# Designing a minibinder against a Spirosoma DUF402 protein

The surface this binder covers takes in the target's N-terminal helix, parts of other helices, a short stretch of strand and several loops, mixing aromatic and aliphatic side chains with acidic ones. The target is a DUF402 domain-containing protein from Spirosoma, possibly shown as just one domain, and the binder is a helical miniprotein of 92 residues.

Target sequence: MSLSEKDKIAFERAYNDNGIFTYFGDVFEVLISEKAHIIKWENVVGMVGFKKDLYTIDTIGLDIFCDSNFQFTIYEETPRWFQFLHKSKIAIEEIPEHWEIDIAVPAFESKPTLVYDRQGRNLTEFIKDEYSALSPTIVERSISRIRNWFS

Starting binder: QSLEDFANDPQLPRLAFFFMMSLVAAGEPDIEEDELDRRSARVVDRIVARLAAARGAGPEETRRARRAILVRFRELAREYRALARELKRERQ

Every structure here, and every verdict on whether binding rises, falls or holds, is computed rather than measured. Each step mutates the template, meaning the best design so far, and is compared with it.

## Around the edges of the interface

Does changing the binder's arginine 14 to phenylalanine make a stronger binder than the template?

No, it is predicted to be weaker. From helix 2, Arg14 forms a salt bridge with the target's Glu76 and a hydrogen bond to the backbone of Asp58. Phenylalanine only rests against Glu76, and an uncharged ring is probably a poor partner for this acidic spot. Arginine stays.

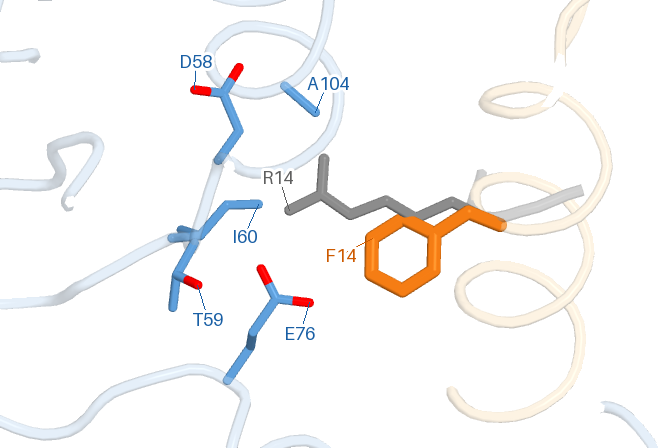
Arginine 14 to phenylalanine, with the old side chain in gray, the new one in orange and target residues, including Asp58 and Glu76, in blue. Throughout, dashed lines are the polar contacts of just the one model drawn; the text goes by what most predictions agree on, which may be fewer bonds.

What is the expected effect of arginine 50 to lysine, in helix 3?

Essentially none is expected. Arginine lies against the target's Asp102 and Val105 and hydrogen-bonds to the backbone of both. Lysine loses the bond to Val105 but keeps the rest, so another long, positive side chain seems to suffice. The template is unchanged.

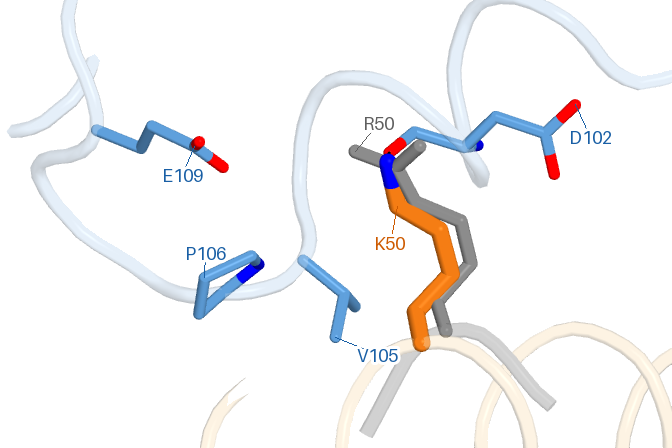
Arginine 50 to lysine, beside the target's Asp102 and Val105.

Can alanine 25 to leucine, in helix 2, out-bind the template?

Yes, the prediction is that it can. Alanine touches the target's Phe82 and His86. Leucine keeps both, reaches Gln83 and adds a backbone hydrogen bond with His86, while the binder's Met21 gains contact with the target's Tyr15. The larger side chain likely fills space that alanine leaves open. This design becomes the template.

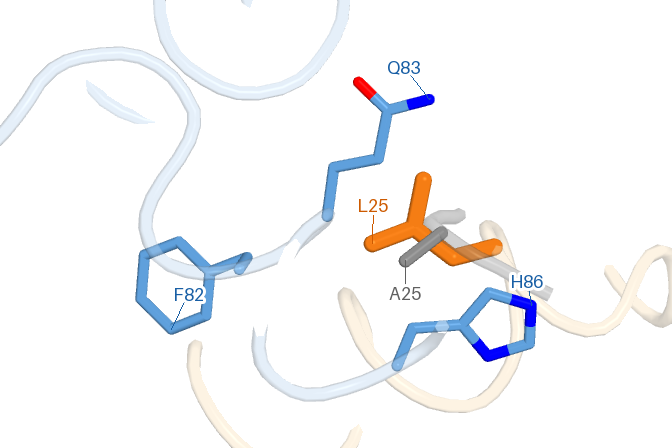
Alanine 25 to leucine, with the target's Phe82, Gln83 and His86.

Is the arginine 91 to alanine variant a stronger binder?

No, it is modelled as about equivalent. At the end of helix 4, Arg91 leans on the target's Tyr15 and hydrogen-bonds to Asn16, whereas alanine makes no lasting contact. These peripheral interactions apparently contribute little. The mutation is not carried forward.

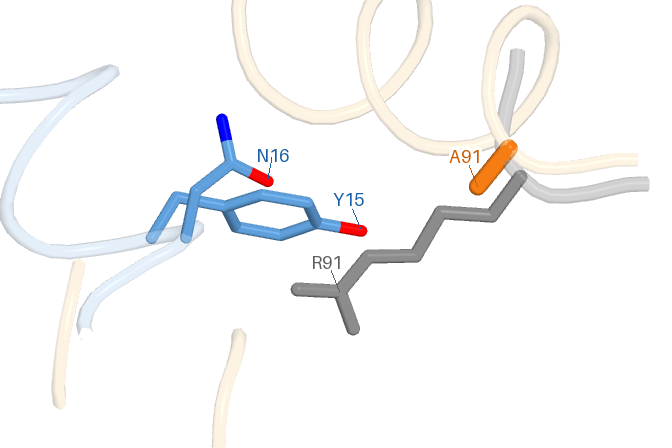
Arginine 91 to alanine, near the target's Tyr15 and Asn16.

## The stretch from target His98 to Val105, and its neighbors

How is isoleucine 47 to glutamate expected to affect binding?

It is expected to diminish binding. In helix 3, Ile47 sits against the target's Ile101. Glutamate keeps that contact but brings its negative charge close to the target's Asp102. Repulsion plausibly outweighs the gains elsewhere, which include a salt bridge from the binder's Arg14 to the target's Asp58. Isoleucine stays.

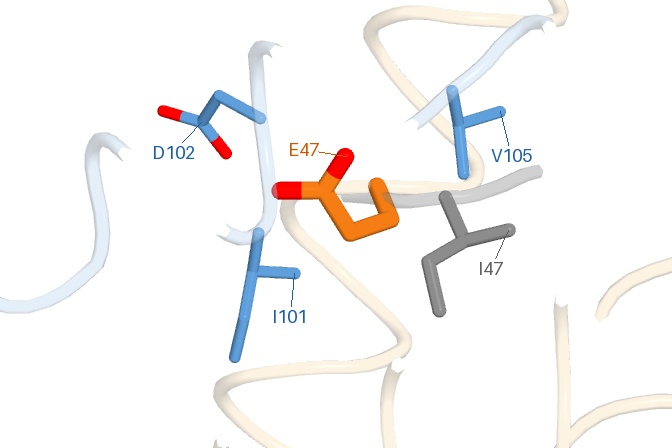
Isoleucine 47 to glutamate, facing the target's Ile101 and Asp102.

Can alanine 26 to leucine, together with leucine 51 to isoleucine, beat the template?

No, the pair is predicted to fall short. In helix 2, Leu26 settles against the target's His86, which alanine only grazes. In helix 3, Ile51 meets the target's Val105 as leucine does. Val105 loses the binder's Leu15 but gains its Phe6. These contacts do not explain the decline, and neither mutation can be singled out. Both are dropped.

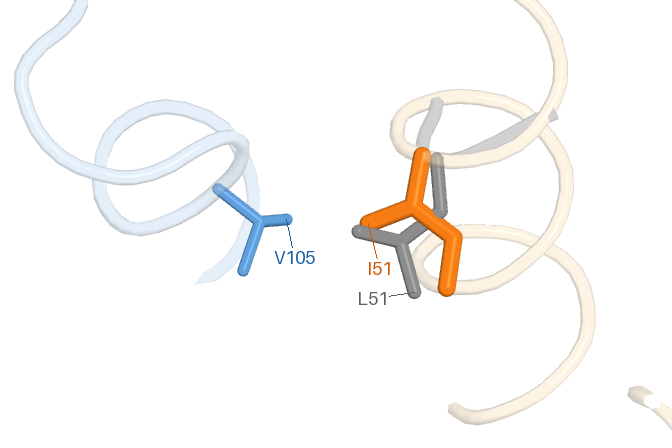
Leucine 51 to isoleucine, against the target's Val105.

Do glutamine 11 to leucine and phenylalanine 17 to arginine together make a stronger binder?

Yes, stronger by prediction. Both lie in helix 2. Leu11 trades glutamine's hydrogen bond to the backbone of the target's Ala104 for nonpolar contact with that residue. Arg17 gives up phenylalanine's contacts with the target's Ala14 and Phe82, but still lies along Ala10 and Phe11 and adds a salt bridge to Glu76.

Arginine may suit this boundary because its stem can cover nonpolar surface while its tip reaches an acid, though the gain cannot be assigned to either mutation alone. Both enter the template.

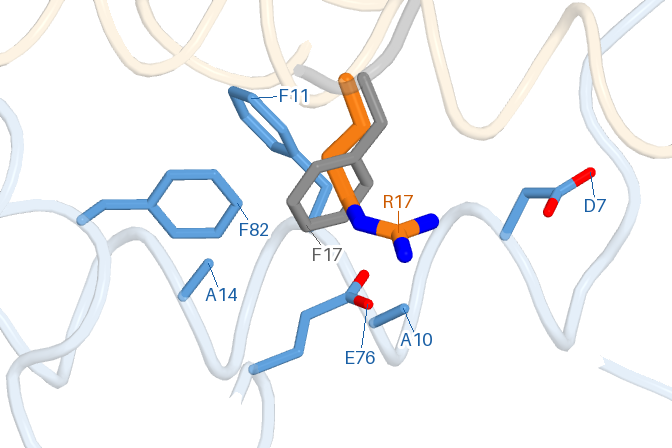
Phenylalanine 17 to arginine, among the target's Ala10, Phe11, Ala14, Glu76 and Phe82.

What should we expect from isoleucine 47 to methionine?

No real change in binding is expected. The side chain shifts from the target's Ile101 to Val105, which in turn loses its packing with the binder's Leu15 and Arg50. Taken with the glutamate result, this suggests that position 47 tolerates another hydrophobic shape better than a negative charge. The template keeps isoleucine.

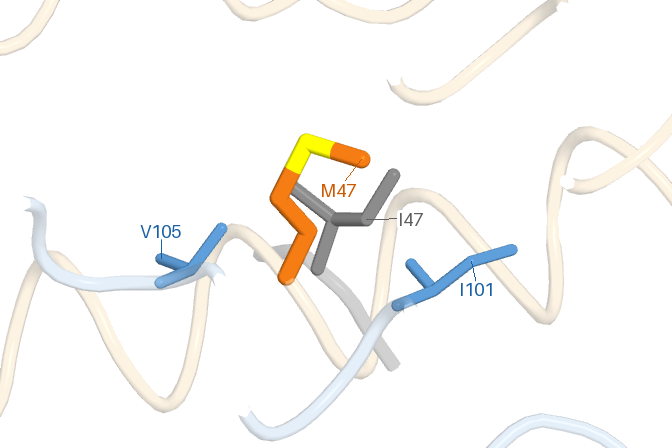
Isoleucine 47 to methionine, with the target's Ile101 and Val105.

Can arginine 46 to histidine, paired with glutamate 75 to valine, out-bind the template?

No, it falls short in the prediction. In helix 3, His46 keeps arginine's contact with the target's His98 and picks up Ile101, but its salt bridge to Asp102 gives way to a hydrogen bond. Position 75, in helix 4, only brushes the target's Met1 either way. The lost charge pair is a plausible cause, although the mutations are not tested separately. Neither is kept.

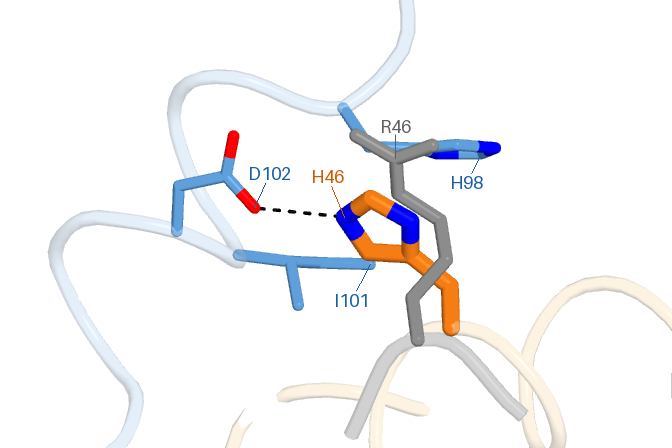
Arginine 46 to histidine, beside the target's His98, Ile101 and Asp102.

## The face formed by target Phe11 and Tyr15

Is leucine 87 to methionine an improvement on the template?

No, the two are computed to bind about equally. From helix 4, Leu87 covers the target's Phe11, Glu12 and Tyr15. Methionine slips off Phe11 but holds the others, and the binder's Arg14 gains a salt bridge to the target's Asp58. A similarly sized hydrophobic residue seems an adequate substitute. Leucine remains.

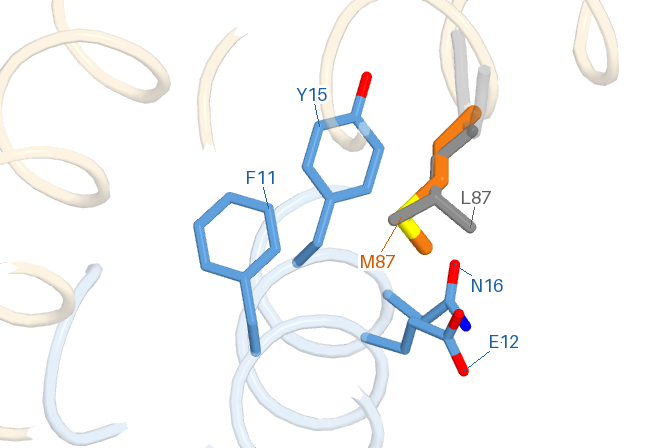
Leucine 87 to methionine, over the target's Phe11, Glu12 and Tyr15.

What effect is valine 24 to isoleucine expected to have?

It is expected to enhance binding. In helix 2, valine reaches only the target's Tyr15, while isoleucine, one carbon larger, also meets Phe11. No other contact changes, so fuller packing against these rings is the likely reason. The template now carries Ile24.

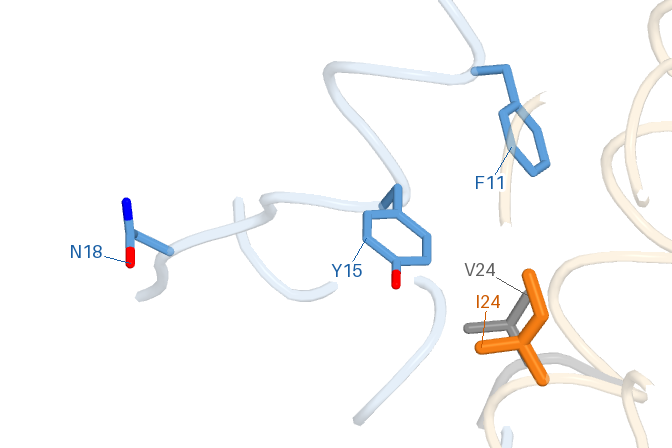
Valine 24 to isoleucine, beside the target's Phe11 and Tyr15.

Can alanine 84 to valine bind more tightly than the template?

No, it is predicted to lose ground. Both side chains touch the target's Phe11 and Tyr15 from helix 4, so the contacts offer no explanation. Valine may crowd an already snug spot, and its branched shape is less suited to a helix. Alanine stays.

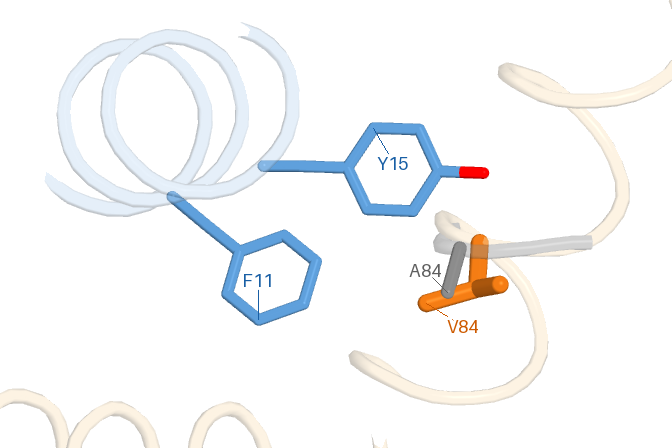
Alanine 84 to valine, against the target's Phe11 and Tyr15.

Does leucine 87 to asparagine give a stronger binder?

No, a weaker one is predicted. Asparagine retains the target's Tyr15 but lets go of Phe11 and Glu12, and the binder's Met20 also loses Phe11. Since methionine is tolerated here without touching Phe11, the trouble is probably a short, polar side chain covering less of this face. The mutation is discarded.

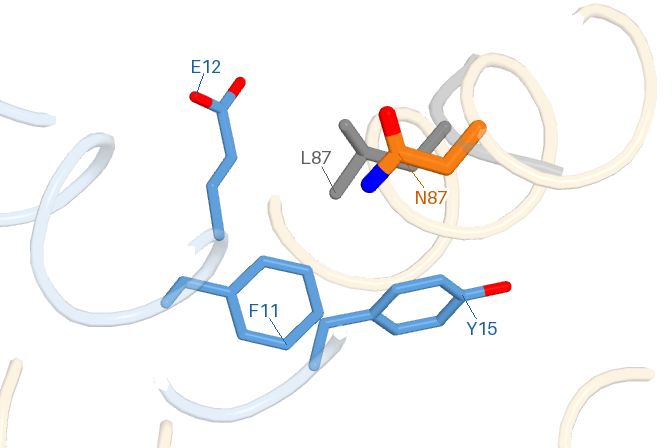
Leucine 87 to asparagine, with the target's Phe11, Glu12 and Tyr15.

## Between target Glu76 and the N-terminus

What is the expected result of arginine 17 to alanine combined with arginine 91 to valine?

Binding is expected to weaken. Ala17 loses the salt bridge to the target's Glu76 and the contact with Ala10, and scarcely reaches Phe11. Val91 no longer holds the target's Tyr15. Because alanine at 91 makes little difference in an earlier step, position 17 is the likelier cause, though valine is not tested alone. Both arginines stay.

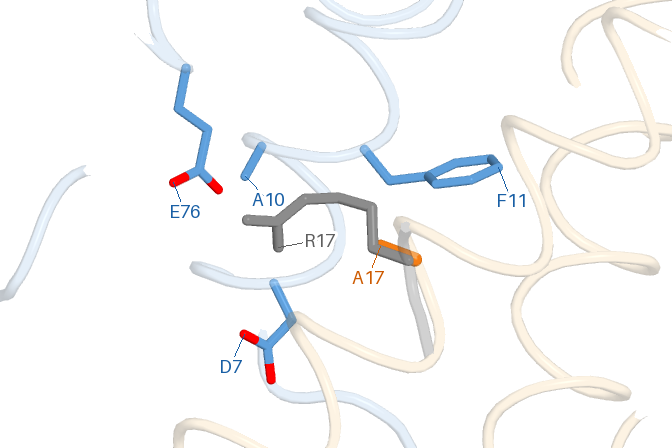
Arginine 17 to alanine, near the target's Ala10, Phe11 and Glu76.

Can tyrosine 80 to glutamate outdo the template?

No, it is predicted to fall far short. In helix 4, Tyr80 lies against the target's Leu3 and Phe11, while glutamate makes no stable contact. The binder's Arg17 also loses the target's Ala10 and Glu76, and its Pro13 loses Asp7. The ring therefore seems both to cover hydrophobic surface and to support helix 2. Tyrosine is retained.

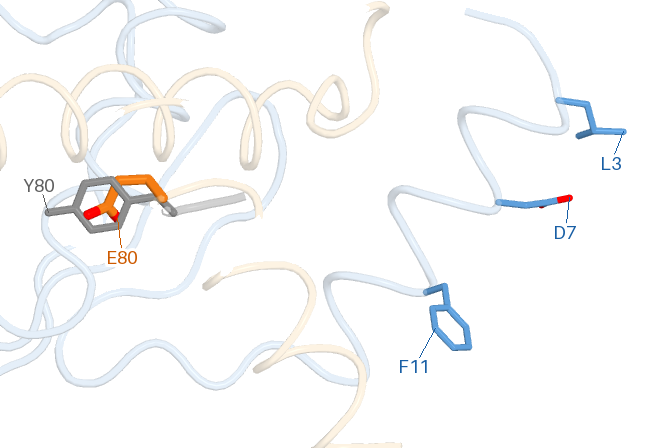
Tyrosine 80 to glutamate, with the target's Leu3, Asp7 and Phe11.

Is the arginine 14 to proline variant a stronger binder?

No, it is modelled as far weaker. In this template, Arg14 forms salt bridges with the target's Asp58 and Glu76 and bonds to the Asp58 backbone. Proline loses all of this and just skims the target's Asp7. Like phenylalanine, it leaves the acids without this positive partner, and it may also distort helix 2. Arginine remains.

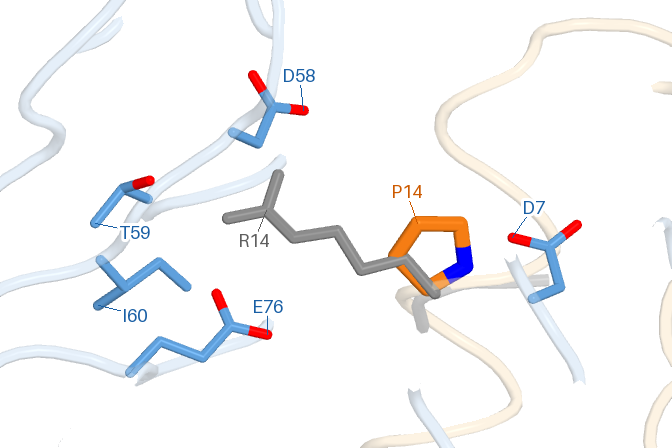
Arginine 14 to proline, near the target's Asp7, Asp58 and Glu76.

How are proline 13 to isoleucine and leucine 76 to aspartate together expected to affect binding?

They are expected to diminish it sharply. In helix 2, Ile13 touches the target's Asp7 as proline does. In helix 4, aspartate abandons leucine's contact with the target's Leu3, and the binder's Arg72 loses its hydrogen bond to the backbone of the target's Met1. A charge in place of hydrophobic packing looks the likelier cause, but neither mutation is isolated. Both are rejected.

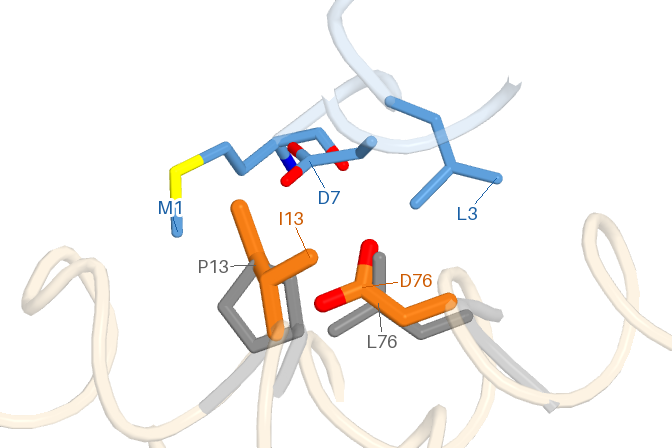
Proline 13 to isoleucine and leucine 76 to aspartate, with the target's Met1, Leu3 and Asp7.

## What this target wants from a binder

The best design carries glutamine 11 to leucine, phenylalanine 17 to arginine, valine 24 to isoleucine and alanine 25 to leucine, all in helix 2. It is predicted to bind far better than the starting design, with a confidently modelled interface.

Final binder: QSLEDFANDPLLPRLARFFMMSLILAGEPDIEEDELDRRSARVVDRIVARLAAARGAGPEETRRARRAILVRFRELAREYRALARELKRERQ

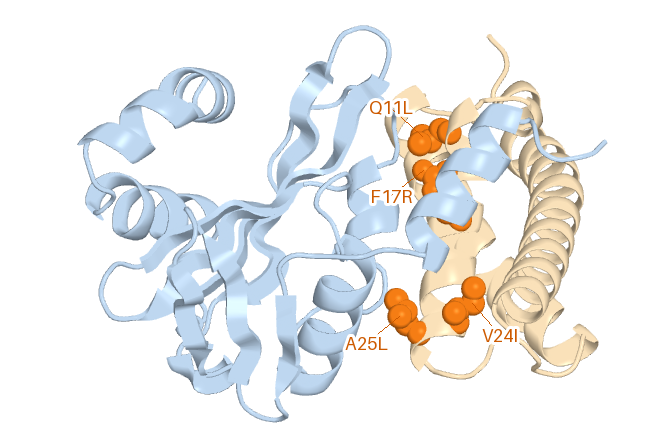
The whole final complex, with the target in pale blue, the binder in pale orange and side chains that differ from the start as orange spheres.

The predictions favor close hydrophobic cover of the target's Leu3, Phe11 and Tyr15. On the binder, that means tyrosine at 80, isoleucine at 24, leucine or methionine at 87, a small alanine at 84 and probably leucine at 76. They also favor leucine at 25, against the target's Phe82, Gln83 and His86. The binder's Phe18 and Met21 make broad contacts too, but are never varied.

Beside the target's acids, the predictions favor long, positive side chains: arginine at 14 for Asp58 and Glu76, and probably at 17 for Glu76 and 46 for Asp102. Arg17 earns its place only in combination with Leu11. Position 50 accepts arginine or lysine, 47 accepts isoleucine or methionine, and the arginine at 91 appears dispensable.

The predictions argue against removing the charge at 14, placing an acid near the target's Asp102, putting polar or charged residues on its hydrophobic patch, and swapping the alanine at 84 for bulkier valine.